# Design review: a minibinder against a Streptomyces DUF1877 family protein

Target, a DUF1877 family protein or one domain of it: MGQYYEYFAATAGTARGCAADGPTAAGLDAAELKWVDPVMMVSELCALVHGEHPGSGAAPETWLARFPITRLSVPGDAELTALHEDAAAALASVGDEQLVPLATAWADSEFWVTTEDPEELVEVVRQLRDTAVAASRPGRSLYAWWLG

Starting minibinder, 94 residues: GIRVLRLIVSAQFRTVFLKIEAEDFTDDDAADIALALAKEFFGGDDESQDYYIQILVKDKDTGLKKMYYVRIRLRISDDGDVTWTASYNVNEEQ

In silico complex, binder last:
């Protein structure tokens, strides 16, 4: 059993309304991603979208400053965060031709515990991109929900 | 001992990331270190908050890695009593 993060597009009211049991239980489309946390892993991916590389000398503190998340107060052990609009925009900008190069670079991240298969990460990047595209509609944001 | 390889602190995220190389590192060590980090960087907070401490441990002898995802809860009661508690999940190689 691992830690799964559920990424979804919603209005703030809808996101808070599903916080107790999560977006999937509420019938929303969600990308359920194992160990892909919204702070370190997604921020690094957003930095890669902007042409930064793990070996480029860019410090992770720079990524965190560019792609802050906002934690929402929710009941119980659940966590609900909104990703910054710049992170959502970066993910939404990913073209199909970028999926493999991004997944390959992301697989090399020092933040993965196990060796990642870039082919499996292509689908993860695609799901994040598609969810971010859905979040681009007016009044929506990109959220991550998990049990902490 | 413990050799620190990287420390990243984000007050805005209420998050600390720590990468270390160590031998015989235990779950209790992770919880103790996470509590200490939260108190060091966030101990001045005067409202109940949650903090997220990630500790990536590379075993000095085997090279195997594990990541602790520690949620630290600061709770301040109406009477002013302060508690710090930790809970964690771990992702480990083999």

The binder met the site mainly with its strands. Binder Phe17 lay against target Met40 and Phe111, binder Tyr69 and Asn91 against target Trp35, and binder loop residue Phe13 against target Val39, Leu64, Pro68 and Ile69. Binder arginines and a lysine paired with the target's acidic Asp77, Glu79 and Glu110.

All structures and outcomes here were computed, and none was measured in an assay. Each variant was made from the reference, the best design up to that point, and compared with it. Swaps always refer to the binder.

1. Phe17→Arg, Tyr52→Asp and Asn91→Ser greatly reduced predicted binding. No reliable pose emerged. Arg17 put a charge where a ring had covered target Met40 and Phe111, and Asp52 put an acid where tyrosine had hydrogen-bonded to target Glu79. Either could have been costly, as could shortening residue 91.

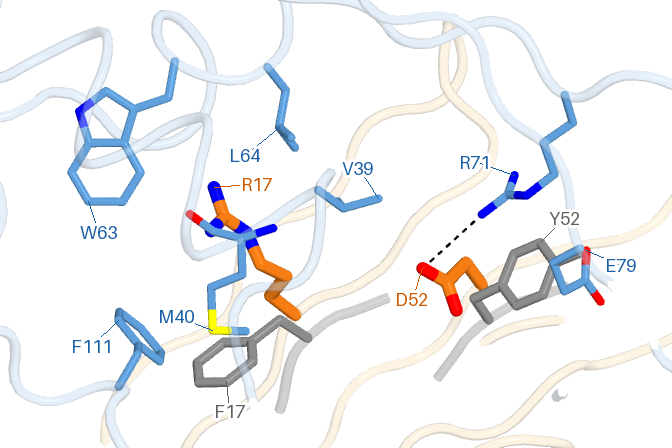
Phe17→Arg and Tyr52→Asp, old side chains in gray and new in orange, with target Met40, Arg71, Glu79 and Phe111 in blue. Here and below, any dashes link polar atoms that lie close in one sampled model; the text follows the consensus of the predictions, so the two can differ.

2. With Arg14→Asn, Lys65→Leu and Arg71→Lys, the variant underperformed in silico. Asn14 removed a like charge near target Arg71, Leu65 still touched target Val113, and Lys71 kept the salt bridge to target Glu79. However, hydrogen bonds to the target backbone at Trp112 and Asp77 disappeared, which may have outweighed any relief from repulsion.

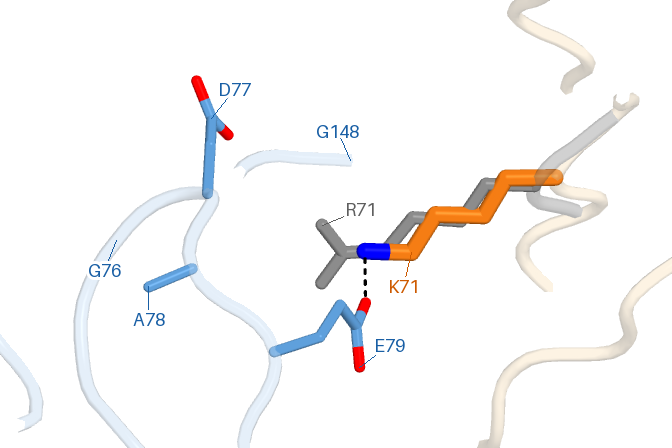
Arg71→Lys with target Asp77, Ala78 and Glu79.

3. Arg6→Asn, Phe17→Tyr and Tyr69→Ile were predicted to diminish binding. Tyr17 kept the old ring's partners, and Ile69 lay against target Gln3 and Trp35. Asn6, though, lost the salt bridge to target Glu110 and only grazed target Pro60, a plausible cause that was never tested alone.

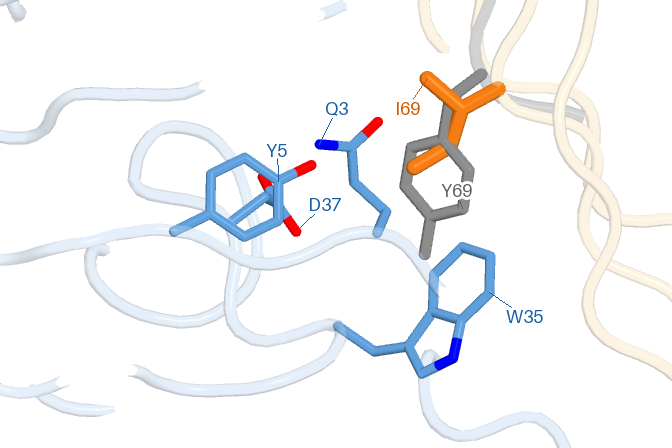
Tyr69→Ile with target Gln3, Tyr5, Trp35 and Asp37.

4. After Ile8→Leu, Phe17→Gln and Met67→Ser, predicted binding was sharply reduced. The binder could not be placed with confidence. Ile8 had rested on target Pro60 and Glu61, and the other two swaps made the surface facing target Phe111 more polar, which probably suited that ring poorly.

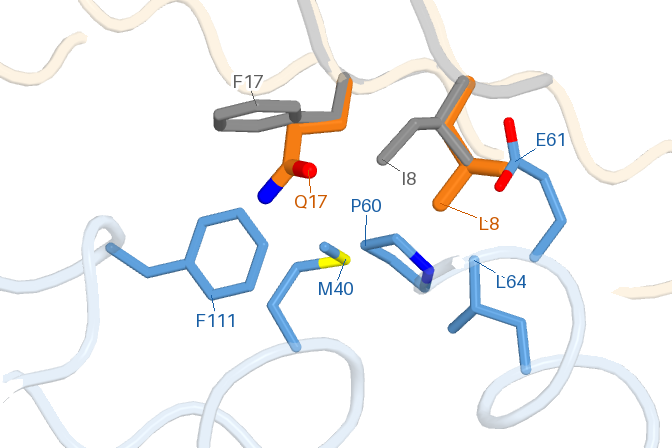
Ile8→Leu and Phe17→Gln, laid onto the earlier design's pose, with target Met40, Pro60, Glu61 and Phe111.

5. Met67→Tyr alone outperformed the reference in silico. On the fourth strand, methionine had only brushed target Phe111 and Val113, whereas tyrosine packed against both. Its broad, rigid ring probably filled space left open over this hydrophobic patch. The variant became the reference, carrying Tyr67 forward.

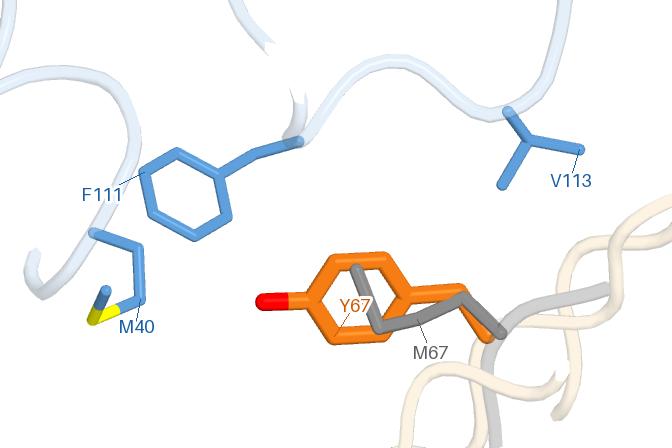
Met67→Tyr with target Met40, Phe111 and Val113.

6. Leu64→Lys, Tyr67→Met and Asn91→Gln reduced predicted binding. Binder position 64 made no lasting contact either way, and Gln91 stayed on target Trp35 and Val113. Restoring methionine loosened the packing on target Phe111 and Val113, which likely contributed.

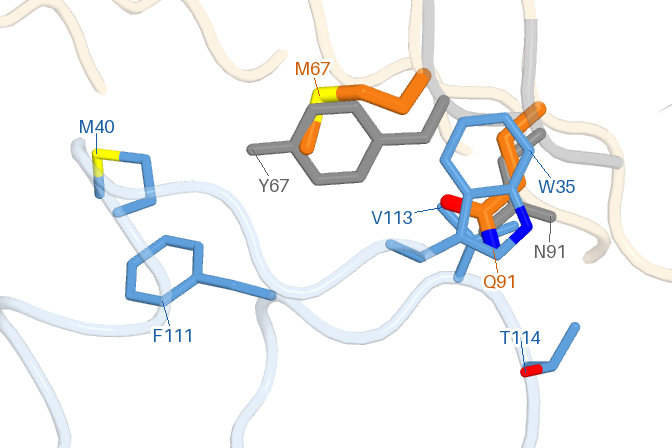
Asn91→Gln and Tyr67→Met with target Trp35, Phe111 and Val113.

7. The variant carrying Tyr67→Ile, Asn89→Trp and Glu93→Gln underperformed badly in silico. Ile67 did not reach target Phe111, and Gln93 lost target Val113. Asn89 had hydrogen-bonded to target Gln3 and touched target Trp35, but the bulky tryptophan lay on target Trp146 and Gly148 instead. The new contacts apparently did not repay the losses.

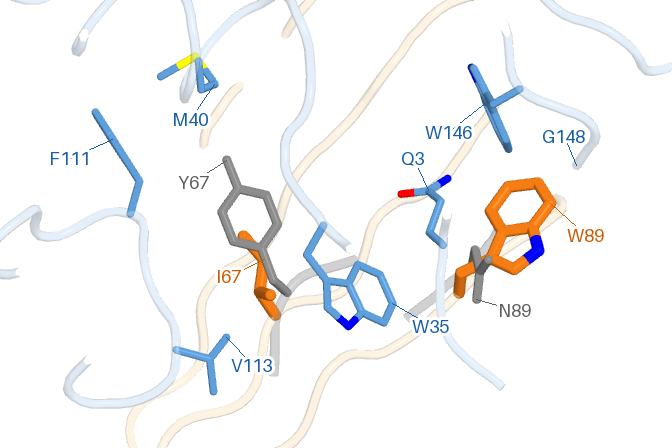
Asn89→Trp and Tyr67→Ile with target Gln3, Trp35, Phe111 and Trp146.

8. Lys65→His, Tyr69→Met and Asn89→Ile were predicted to diminish binding severely. The complex had no dependable pose. The original residues had supplied hydrogen bonds to target Trp112 and Gln3 and packing around target Trp35, so several supports may have failed together.

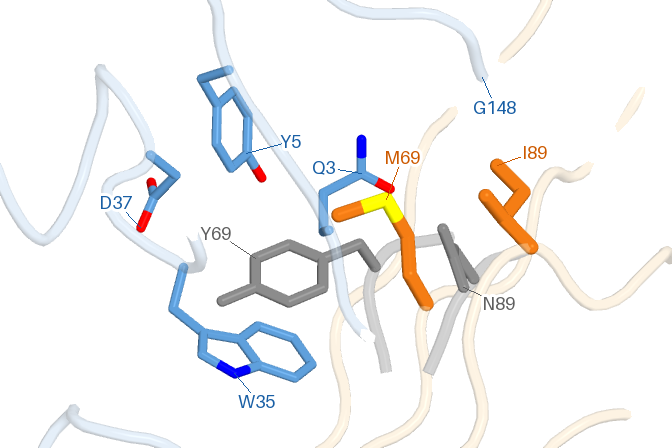
Tyr69→Met and Asn89→Ile with target Gln3, Trp35 and Asp37.

9. Asn91→Gln by itself greatly reduced predicted binding. The longer amide on the fifth strand still lay against target Trp35 and Val113, while binder Gln54 lost its hydrogen bond to target Asp37. These contacts hardly explained so large a drop.

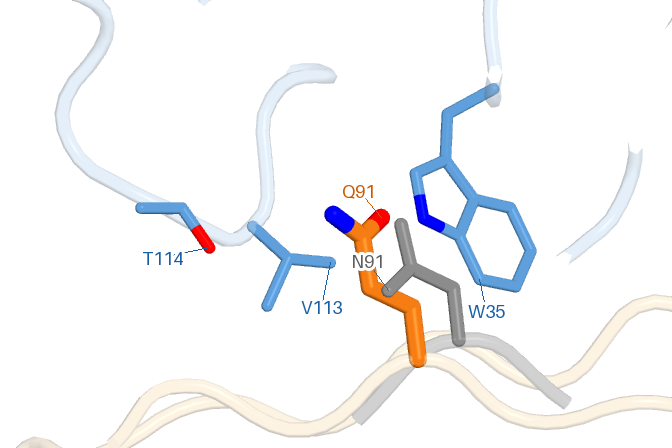
Asn91→Gln with target Trp35, Val113 and Thr114.

10. Gln12→Trp underperformed by a wide margin in silico. This loop position had lacked a steady partner, and tryptophan added packing on target Pro68. The contacts did not account for the result, though such bulk may have strained the loop.

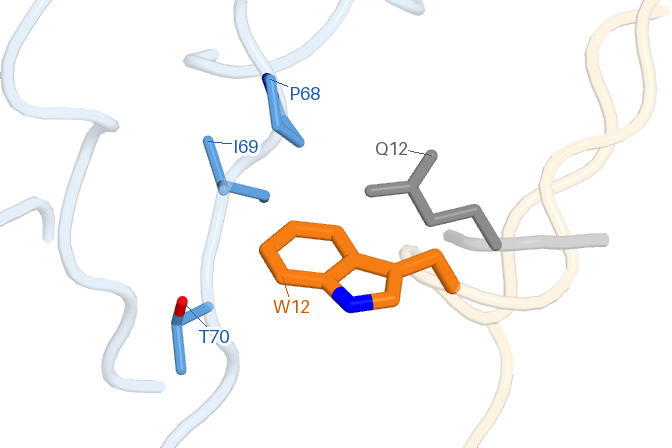
Gln12→Trp with target Pro68, Ile69 and Thr70.

11. With Lys66→Met, predicted binding was much reduced. Neither side chain held a target contact, yet the pose shifted. Some new packing formed, but binder Lys19, Gln54 and Tyr69 lost their respective links to target Glu110, Asp37 and Trp35. The effect was presumably indirect.

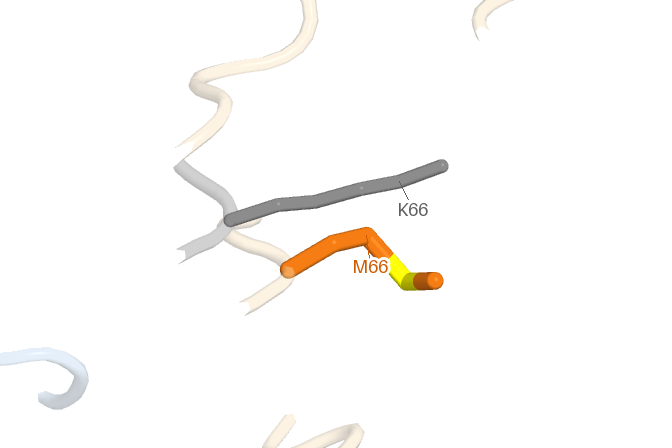
Lys66→Met, with no target residue close enough to draw.

12. Leu56→Met was predicted to diminish binding markedly. Both residues sat against target Phe111, but binder Gln54 and Asn89 lost hydrogen bonds to target Asp37 and Gln3. Branched leucine may have seated the third strand better than flexible methionine did.

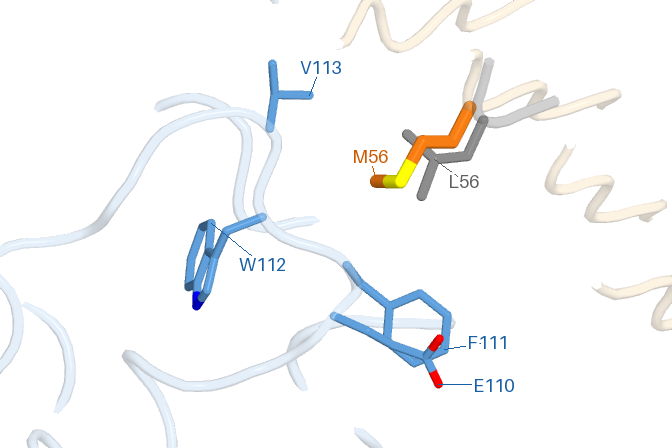
Leu56→Met with target Glu110, Phe111, Trp112 and Val113.

13. Gln12→Ala, Tyr67→Met and Asn91→Glu together underperformed in silico. Ala12 stayed clear of the target, and Glu91 kept its predecessor's partners. Met67 touched target Val113 but not target Phe111, again suggesting that the tyrosine ring mattered, although binder Asn89 also lost its bond to target Gln3.

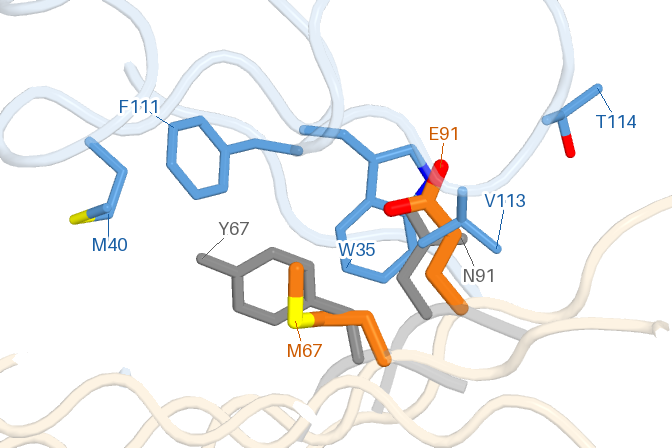
Asn91→Glu and Tyr67→Met with target Trp35, Phe111 and Val113.

14. Arg73→Asn left predicted binding greatly reduced. This fourth-strand arginine had formed a salt bridge with target Asp77, and the short, neutral asparagine found no partner. As the only swap, it pointed to that charge pair as an important anchor.

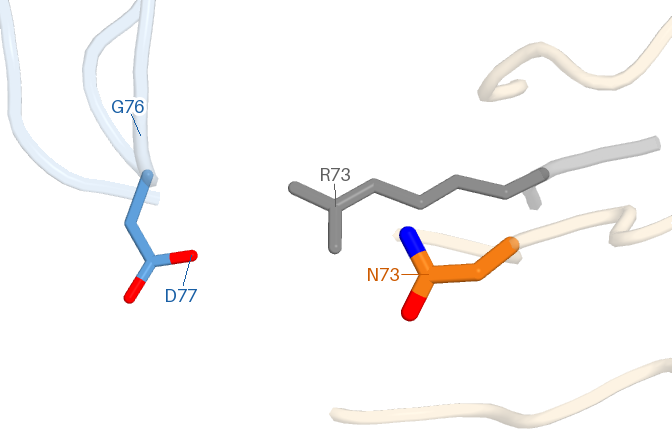
Arg73→Asn with target Gly76 and Asp77.

15. Combining Phe13→Tyr, Tyr67→Asp and Val90→Trp was predicted to diminish binding steeply. No trustworthy pose remained. Asp67 placed a charge where a ring had met target Phe111 and Val113, a likely penalty. Added bulk near target Pro68 and Trp35 could also have interfered.

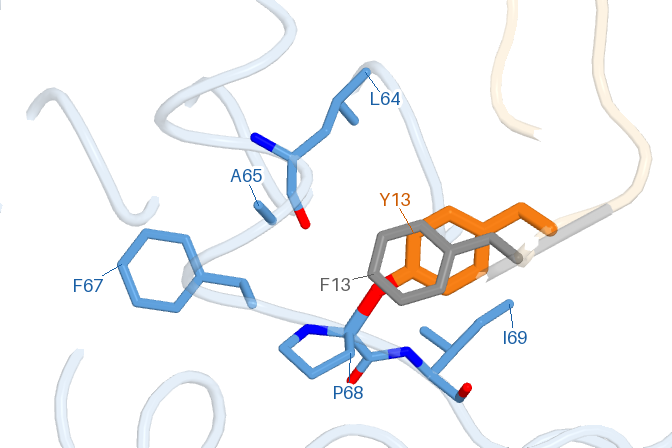
Phe13→Tyr with target Leu64, Pro68 and Ile69.

16. The Lys65→Gly variant underperformed heavily in silico. Without a side chain, the position lost its hydrogen bond to the backbone of target Trp112 and most of its contact with target Val113. The pose shifted, and binder Tyr69 came off target Trp35 and Asp37. Glycine may also have loosened the strand.

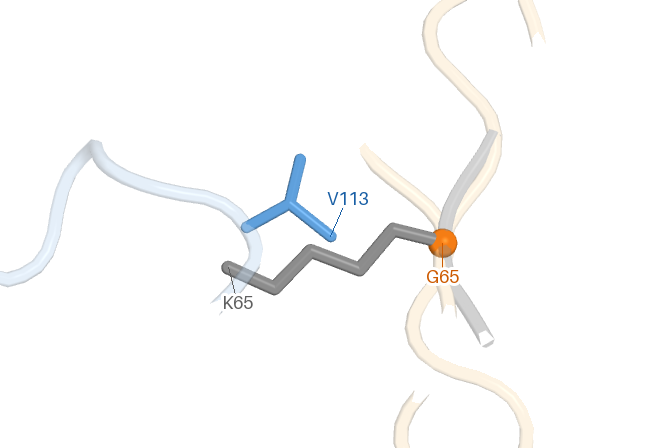
Lys65→Gly with target Val113, the old binder laid onto the new pose.

17. With Phe13→Asn, Ala31→Leu and Asn91→Gln, predicted binding was greatly improved. In the reference, Phe13 had packed only against target Pro68. Asn13 touched target Val39 as well, hydrogen-bonded to the backbone of target Ile69, and bonded through its own backbone to target Arg71. Binder Gln12 also settled onto target Pro68. Leu31, in the helix, made no steady target contact, and Gln91, unfavorable alone, kept the same partners. The loop's new hydrogen bonds were thus the likeliest cause, though no variant isolated Asn13. All three swaps were kept.

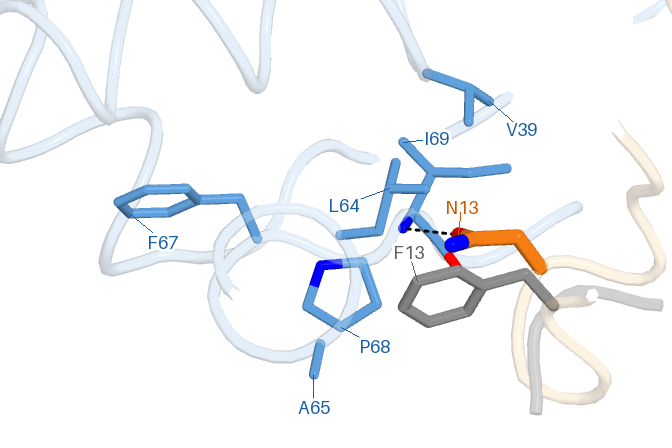
Phe13→Asn with target Val39, Leu64, Pro68 and Ile69.

Variant 17 was the best overall and far outperformed the starting design in silico. It carried Phe13→Asn, Ala31→Leu, Met67→Tyr and Asn91→Gln, and its interface was predicted with confidence.

Final sequence: GIRVLRLIVSAQNRTVFLKIEAEDFTDDDALDIALALAKEFFGGDDESQDYYIQILVKDKDTGLKKYYYVRIRLRISDDGDVTWTASYNVQEEQ

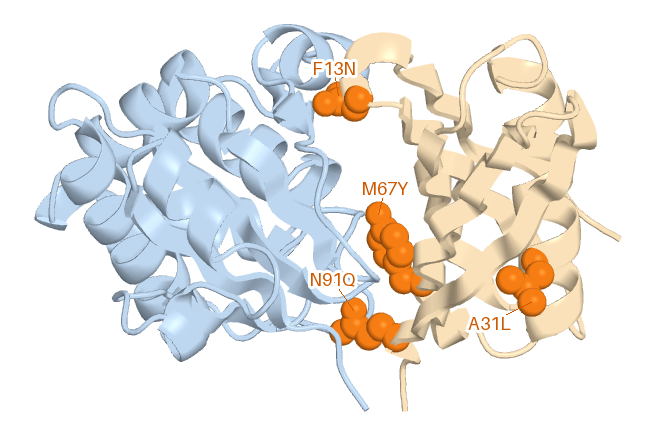
The final complex, with the target pale blue, the binder pale orange and side chains that differ from the start as orange spheres.

For this target, the predictions favored aromatic cover on the hydrophobic patches: binder Phe17 on target Met40 and Phe111, binder Tyr67 on target Phe111 and Val113, and binder Tyr69 on target Trp35. They also favored long basic side chains, with binder Arg73 facing target Asp77, binder Arg71 facing target Glu79, binder Arg6 and Lys19 facing target Glu110, and binder Lys65 reaching the backbone of target Trp112. In the best model, binder amides Asn13 and Gln54 hydrogen-bonded to target Ile69 and Asp37. Of these choices, single swaps supported Tyr67, Lys65 and Arg73, while the rest were inferred from combined swaps or modelled contacts.

The predictions disfavored variants that put charged or small polar residues at binder positions 17 and 67, shortened the basic anchors, or placed tryptophan at binder position 12. They also favored keeping binder Leu56 and Lys66, where even a similarly sized methionine sharply reduced predicted binding.